# Designing a minibinder against a Clostridioides phage protein

Target, a phage protein from Clostridioides: MNKIQKDKVDKYKNILKRLDNAEAYYNQLDDSKFKDIEKSSAYITLCNLIKEAGELYIELKEENIMVSRWN

Starting minibinder: DDEDEDEDSRRLLRRFKKVIPPILDLMDYFAKKRSSSSKDTSKDDKKQPKLLGKVIKFFKLLDKPDDEEDAEDALDKLEKLVKELQ

Predicted structure:
Amino acid sequence: MNKIQKDKVDKYKNILKRLDNAEAYYNQLDDSKFKDIEKSSAYITLCNLIKEAGELYIELKEENIMVSRWN
Amino acid sequence: DDEDEDEDSRRLLRRFKKVIPPILDLMDYFAKKRSSSSKDTSKDDKKQPKLLGKVIKFFKLLDKPDDEEDAEDALDKLEKLVKELQ
């Protein structure tokens, strides 16, 4: 695996970590914060992360980089 | 070099590529519905988190190298939910 491919894998893992954090934050807003503005912003952040994760997953699979076997 | 293994991965990727555009459309639809209308229903509040939950669950399963069968099951459920919401 070359450096460019390794950088894509690292980016994908970073996005999954950010997605997990964004989900946790989104769920917290139901109990402790003003719902309409902050929840809409957190939702948009989740949508963007999901889009980026999907695009990277497709790129990695098309390059035959098996993220499920990666580690 | 193992085409059986590659074929399963390509089939899963093909299914995922087909489901991504409708997921993005649904997420955009829910975002526009919240901002352009004051009409919120408990059904829309329930459907939006359910879709988000299944998409996030799918990506978390892809992060685990030993859960390819669980990833396929999660994709099945995600495809079913997308069709239900369309």

Every structure and effect on binding below is a computed prediction, presumably a reasonable guess, but never a measurement.

## Step 1: F30L+K64Y

Against the parent, here the starting binder, F30L+K64Y was predicted to tie on binding. The parent could not be placed reliably on the target. In the variant, L30 in binder helix 1 grazed target Y43, while loop residue Y64 lay against target W70 and hydrogen-bonded to it. These contacts brought no evident advantage, and neither change was kept.

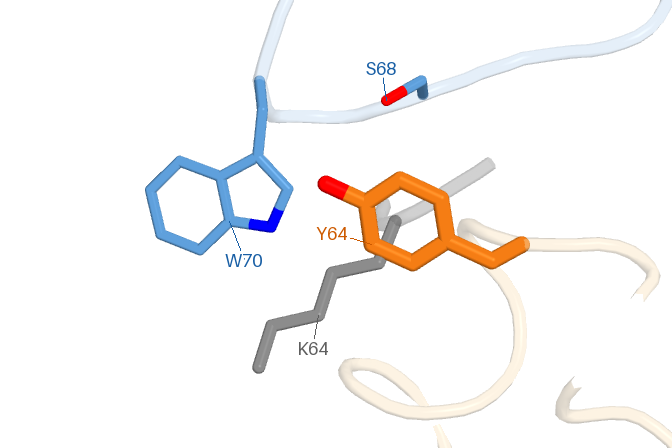
K64Y beside target S68 and W70, with the old side chain gray, the new one orange and target residues blue. These views use one predicted model apiece and draw its polar contacts as dashes; the discussion ignores those that don't recur across predictions.

## Step 2: S9R+R34V+L52F+I56M

The predicted effect of S9R+R34V+L52F+I56M on affinity was detrimental. The changes added charge to binder helix 1, removed it from the following loop and swapped hydrophobic side chains in helix 2. Neither design docked convincingly, so contacts could not explain the loss, and the parent stayed.

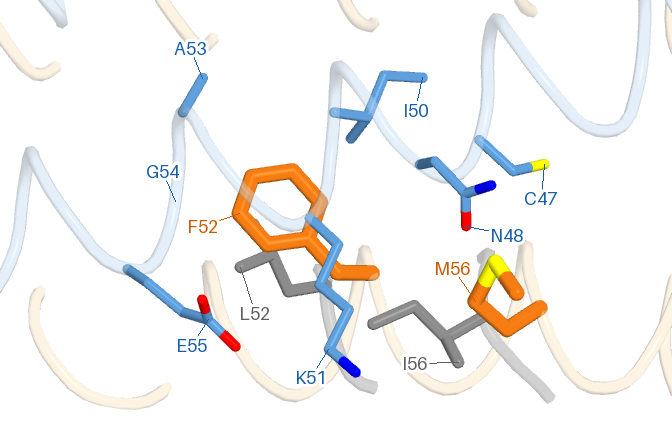
L52F and I56M near target C47, I50, K51 and G54, with the old binder laid onto the new pose.

## Step 3: L52W+I56T

With L52W+I56T in place, the modelled binder appeared to underperform the parent. Binder helix 2 received a bulky ring at position 52 and a smaller, more polar side chain at 56. With placement still uncertain, no contact could be blamed. The pair was dropped.

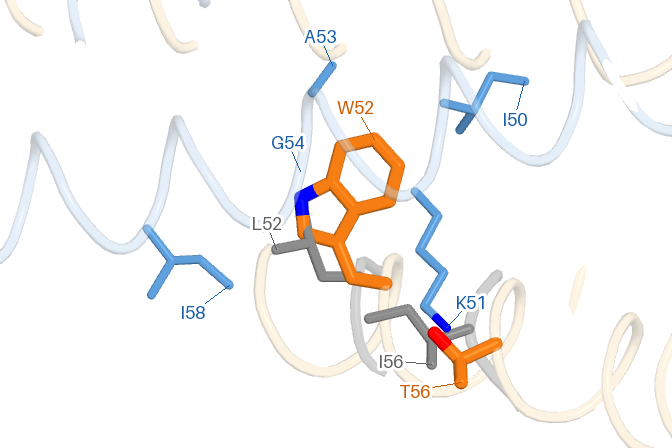
L52W and I56T near target I50, K51, A53 and G54, with the old binder laid onto the new pose.

## Step 4: K17G+F59I

For the binder carrying K17G+F59I, predicted association was on par with the parent. Helix 1 lost a lysine and helix 2 an aromatic ring, but a tie between designs lacking a dependable binding mode said little about either position. The parent remained.

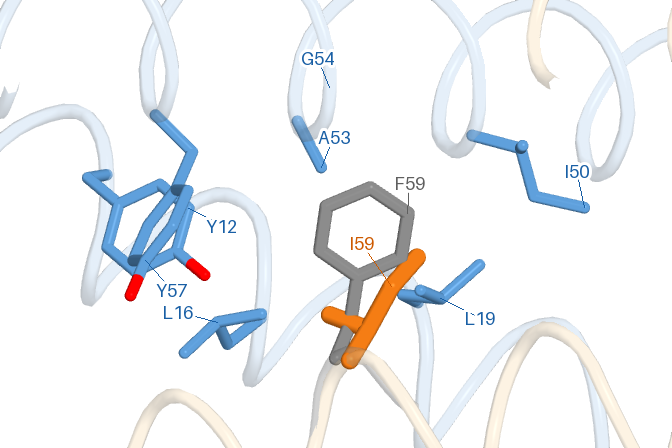
F59I near target Y12, L16, I50, A53 and Y57.

## Step 5: Q48A+P49G

Judged against the parent, Q48A+P49G conferred improved predicted binding. A credible pose emerged, with A48 in binder helix 2 resting on target Y43 and G49 brushing target Y26. Small residues may have let the helix approach these rings, and removing proline may have eased its backbone geometry, though the effects could not be separated. This design became the parent.

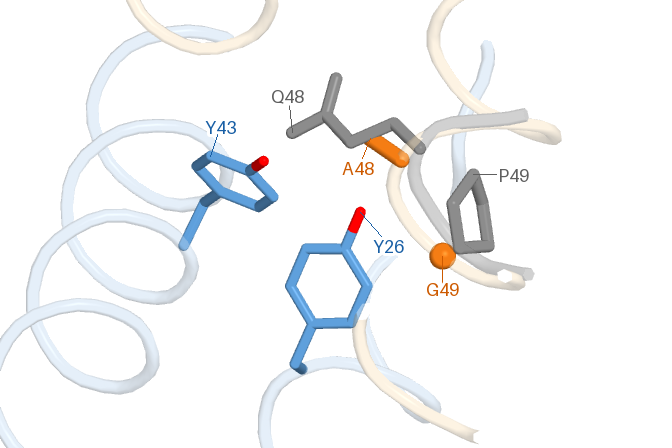
Q48A and P49G beside target Y26 and Y43.

## Step 6: K17Y+I56Y

In terms of predicted binding, K17Y+I56Y was a large setback. Binder K17 had lain along target I58 and formed a salt bridge with target E62, while binder I56 had nestled against target L19 and E23. With the tyrosines, the pose became unreliable. Lost charge pairing or crowding could have been responsible, and both changes were discarded.

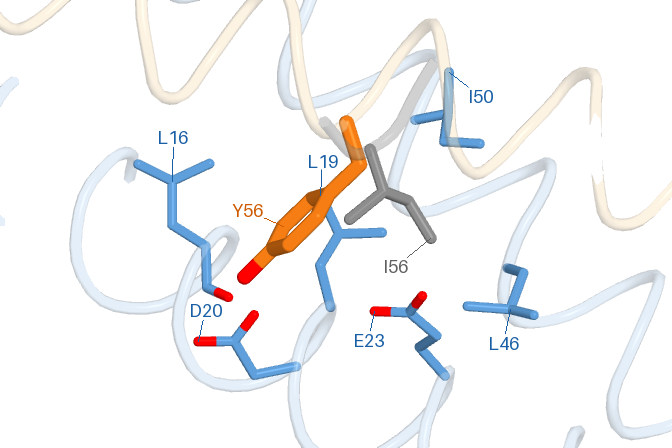
I56Y near target L19, D20 and E23, with the variant laid onto the earlier design's pose.

## Step 7: K17Y+L62A

Against the parent, K17Y+L62A likely lost on predicted binding. Tyrosine again could not supply the charge that target E62 had paired with, and alanine shortened binder L62, which had leaned on target Y57. No trustworthy pose remained. K17Y had now figured in successive losses, though never alone, and the parent was retained.

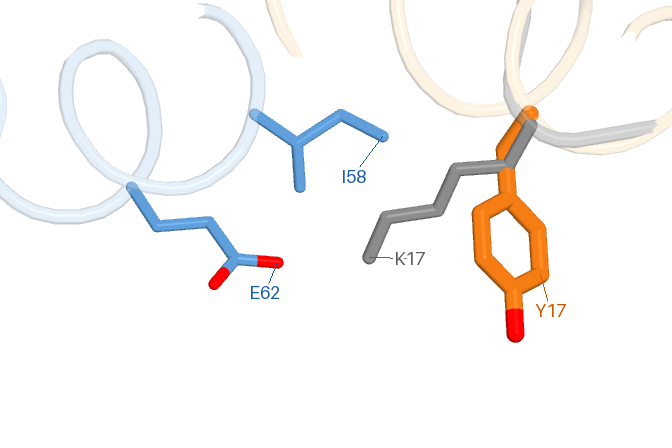
K17Y near target I58 and E62, with the variant laid onto the earlier design's pose.

## Step 8: F16Y+M27Q

The computed effect of F16Y+M27Q on affinity was strongly detrimental. In binder helix 1, F16 had covered target G54, Y57 and I58, and M27 had fitted against target Y43, C47 and I50. Both changes brought polar groups to largely nonpolar patches, which may explain why the variant no longer docked with confidence. It was rejected.

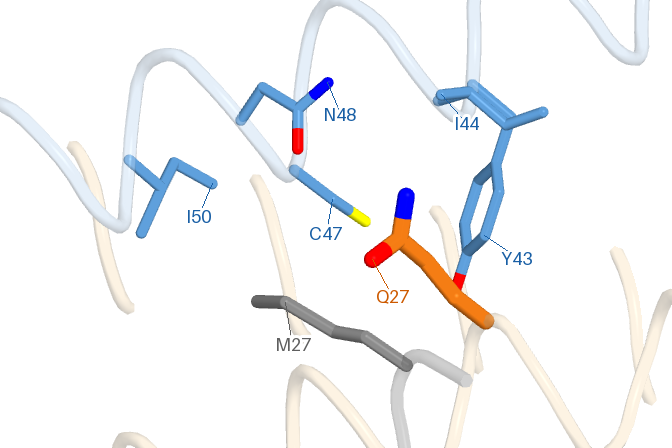
M27Q near target Y43, C47 and I50.

## Step 9: A48E+I56W

With A48E+I56W in place, the binder was predicted to fall far short of the parent. A charged side chain replaced the methyl group touching target Y43, and a large indole replaced the isoleucine against target L19 and E23. Either might have obstructed binder helix 2, but the variant's placement was too uncertain to tell. Neither was kept.

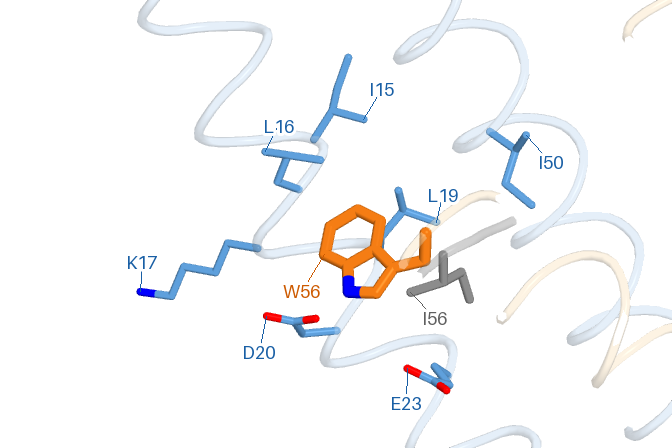
I56W near target L16, L19, D20 and E23, with the variant laid onto the earlier design's pose.

## Step 10: D63V+E84D

For the binder carrying D63V+E84D, predicted association was strongly favored over the parent. In binder helix 2, D63 had touched target L16, whereas V63 reached target Y12, K13, L16 and V67. Binder position 84, in helix 3, made no lasting contact either way.

The pose shifted, adding hydrogen bonds from binder S9 to target K61 and from the binder D45 backbone to target Y26. Valine plausibly suited its mostly hydrophobic surroundings better than a carboxylate, although the changes were only tested together. Both went forward.

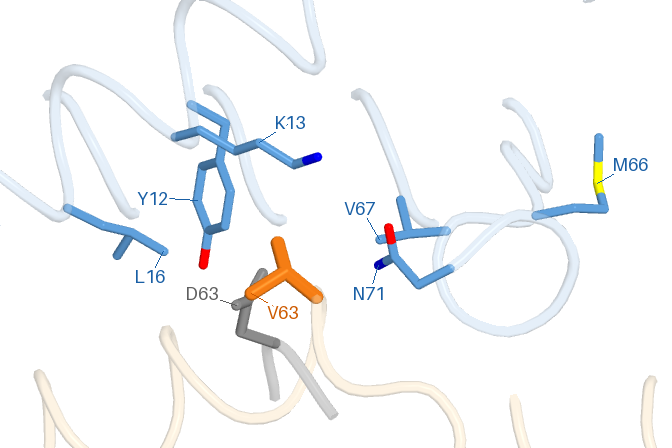
D63V among target Y12, K13, L16 and V67.

## Step 11: F16I+A48W

Judged against the parent, F16I+A48W conferred diminished predicted binding. Binder I16 held on to target Y57 but not I58, while W48 met target Y43 as alanine had. The pose moved, bringing binder I20 onto target I58 but pulling binder L13 and K17 off it. Isoleucine may have lacked the reach of the phenyl ring, or tryptophan may have displaced the binder. The parent stood.

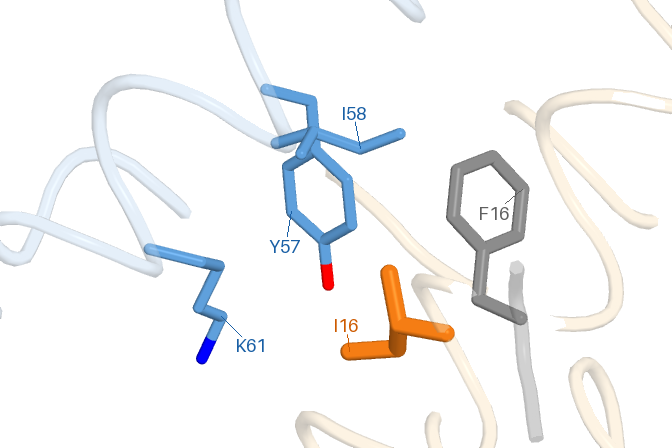
F16I beside target Y57, I58 and K61.

## Step 12: M27L+S42D+D45A+K64D

In terms of predicted binding, M27L+S42D+D45A+K64D was an improvement over the parent. Binder L27 kept its backbone hydrogen bond to target Y43 and its contact with C47, trading target I50 and K51 for packing against Y43. Binder A45 removed a negative charge near target D31 and settled against target F34, as did binder T41 and D44.

However, binder D42 placed a new negative charge beside target D31, and binder D64 stayed clear of the target. A closer fit to the target loop may have outweighed that repulsion. The whole set was adopted, without showing which changes helped.

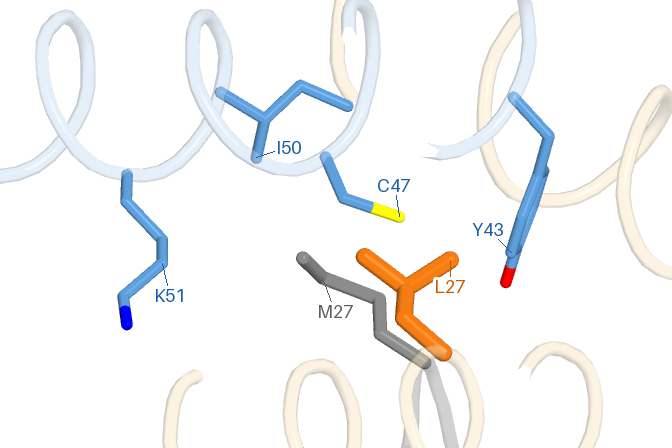
M27L near target Y43, C47, I50 and K51.

## Step 13: S9Y+R34M+L52E+F58A

Against the parent, S9Y+R34M+L52E+F58A was predicted to lose heavily on binding. Binder Y9 still hydrogen-bonded to target K61, through that residue's backbone, and binder M34 found target F34 and Y43. But binder E52 gave up leucine's contacts with target L46 and I50, and binder A58 no longer reached target Y57. The pose shifted, and the lost hydrophobic packing probably outweighed the gains. The set was dropped.

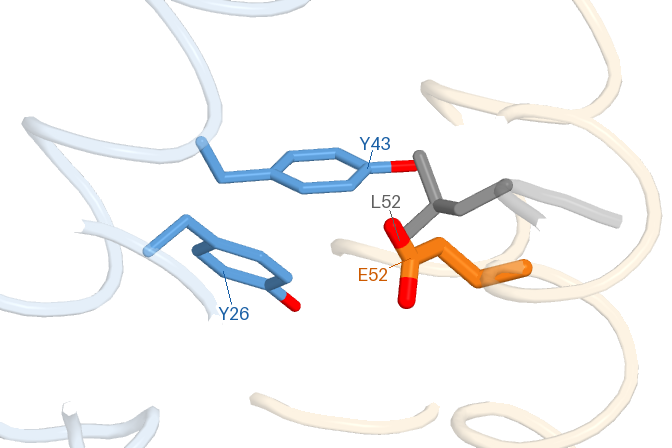
L52E near target Y26 and Y43, with the old binder laid onto the new pose.

## Step 14: F16R+K60R

The expected effect of F16R+K60R on affinity was severely detrimental. Binder R16 hydrogen-bonded to target Y57 but left I58 and brought positive charge near target K61. Binder R60 kept the salt bridge to target D20 and added one to E23, yet approached target R69. The pose shifted, taking binder L13 off target Y57 and I58. Repulsion and poorer packing seemingly cost more than the new polar bonds returned, and the parent remained.

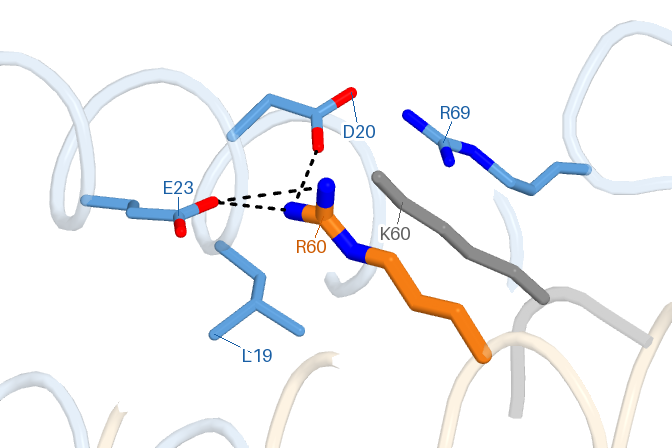
K60R near target D20, E23 and R69, with the old binder laid onto the new pose.

## Step 15: L13W+K60H

With L13W+K60H in place, the modelled binder appeared to underperform the parent by a wide margin. Binder W13 touched target Y57 and I58 but lost K61, while binder F16 came away from Y57 and I58, suggesting that the indole crowded its neighbor out. Binder H60 made a hydrogen bond to target D20 in place of lysine's salt bridge. Neither change was retained.

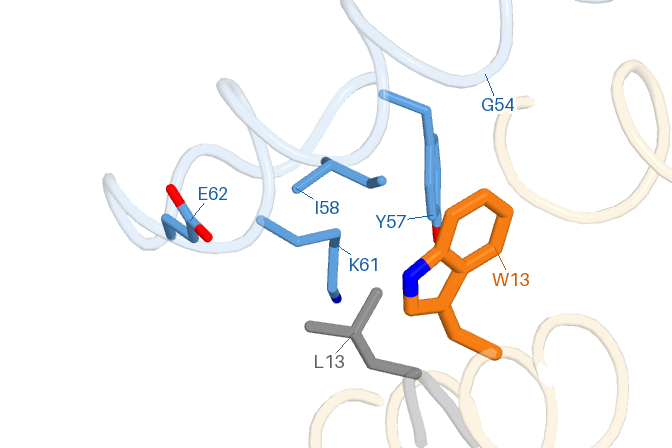
L13W near target Y57, I58, K61 and E62.

## Step 16: L13E+K17W+I56K+F59M

For the binder carrying L13E+K17W+I56K+F59M, predicted association was strongly disfavored relative to the parent. Binder E13 formed a salt bridge with target K61, and binder K56 did so with target D20 and E23. However, E13 surrendered leucine's packing on target Y57 and I58, binder W17 lost the pairing with target E62, and binder M59 no longer covered target G54 and Y57. New salt bridges apparently could not repay those losses, and the variant was discarded.

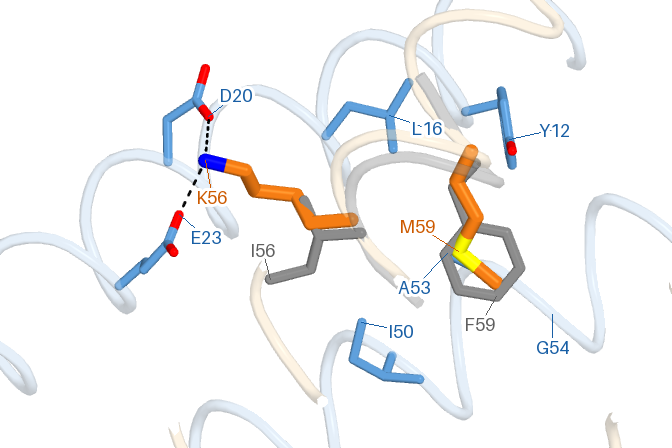
F59M and I56K near target Y12, D20, E23, I50 and A53.

## Step 17: K17A+L27I+S36P+V55F

Judged against the parent, K17A+L27I+S36P+V55F conferred greatly diminished predicted binding. Binder A17 only skimmed target I58 and lacked the salt bridge to E62, and binder I27 lost the backbone hydrogen bond to target Y43. Binder P36 remained peripheral, while binder F55 met target I50 as valine had. The missing polar links may have mattered, but the pose also shifted, obscuring the cause. The parent was kept.

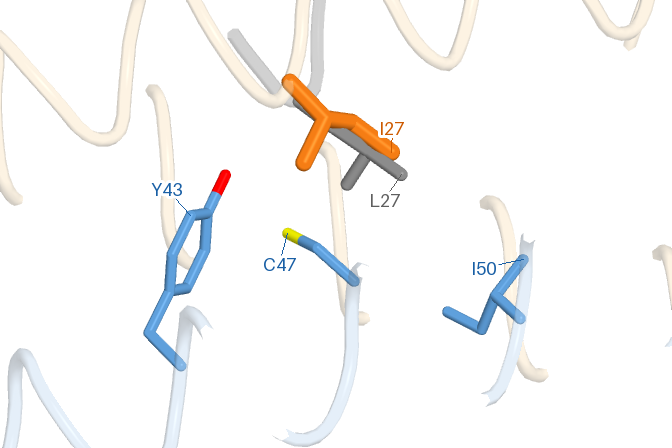
L27I beside target Y43, C47 and I50.

## Step 18: A31V+D64R

In terms of predicted binding, A31V+D64R was a step backward from the parent. Binder V31 sat against target Y43 just as alanine had, and R64, in a binder loop, made only glancing contact with target S68. The contacts did not explain the loss, although valine is generally less comfortable in a helix than alanine. Both changes were dropped.

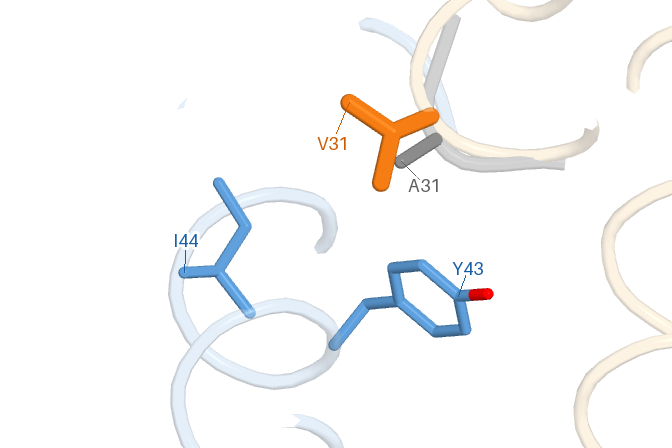
A31V beside target Y43 and I44.

## Step 19: P21G+T41S

Against the parent, P21G+T41S was predicted to win on binding. Binder position 21 had no persistent target contact before or after, and binder S41 touched target S32 where threonine had touched F34. Elsewhere, binder F16 gained target G54, binder L27 gained target I50, and binder L52 gained target Y26. Removing a proline from helix 1 may have let the binder seat more closely, but the gain belonged to the pair, which was kept.

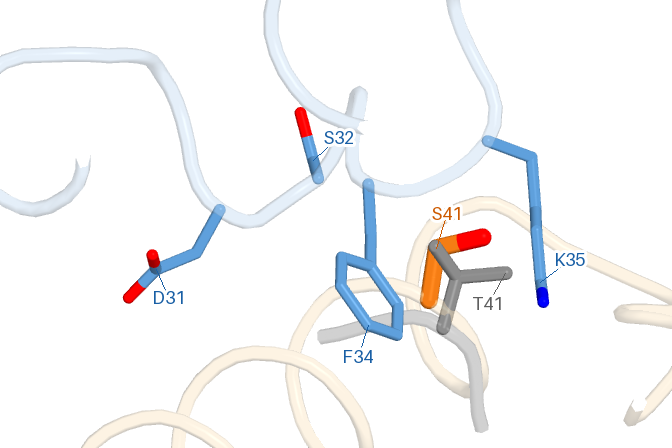
T41S near target D31, S32, F34 and K35.

## The final design and the target's preferences

The design from step 19 was the best overall, with a confidently modelled interface and far better predicted binding than the start. It carried P21G+M27L+T41S+S42D+D45A+Q48A+P49G+D63V+K64D+E84D.

Final minibinder: DDEDEDEDSRRLLRRFKKVIGPILDLLDYFAKKRSSSSKDSDKDAKKAGKLLGKVIKFFKLLVDPDDEEDAEDALDKLEKLVKDLQ

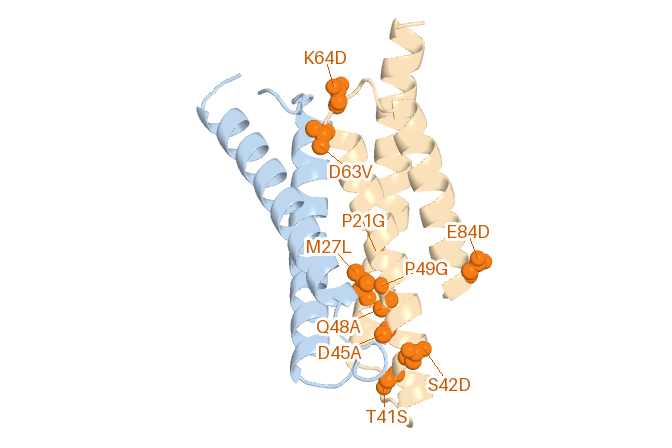
The whole final complex, with the target pale blue, the binder pale orange and side chains that differ from the start as orange spheres.

Because changes always came in groups, preferences at single positions remain inferences. The predictions favored a hydrophobic face across binder helices 1 and 2. Binder L13, F16, F58, F59 and L62 gathered around target Y57, while binder L27, L52 and V55 covered target I50. Binder I56 met target L19, and a nonpolar V63 met target V67. Small binder residues suited the target's aromatic rings: alanine at 31 and 48 against Y43, and alanine at 45 and glycine at 49 near Y26. At the edges, binder K17, K46 and K60 paired with target E62, D31 and D20 respectively, and binder S9 hydrogen-bonded to target K61.

The predictions disfavored designs with polar or charged replacements at binder positions 13, 16, 27 and 52, larger aromatics at 13, 48 and 56, or no lysine at 17 or 60 once a pose had formed. They favored designs without the helical prolines at 21 and 49, and close hydrophobic packing over extra salt bridges gained at its expense.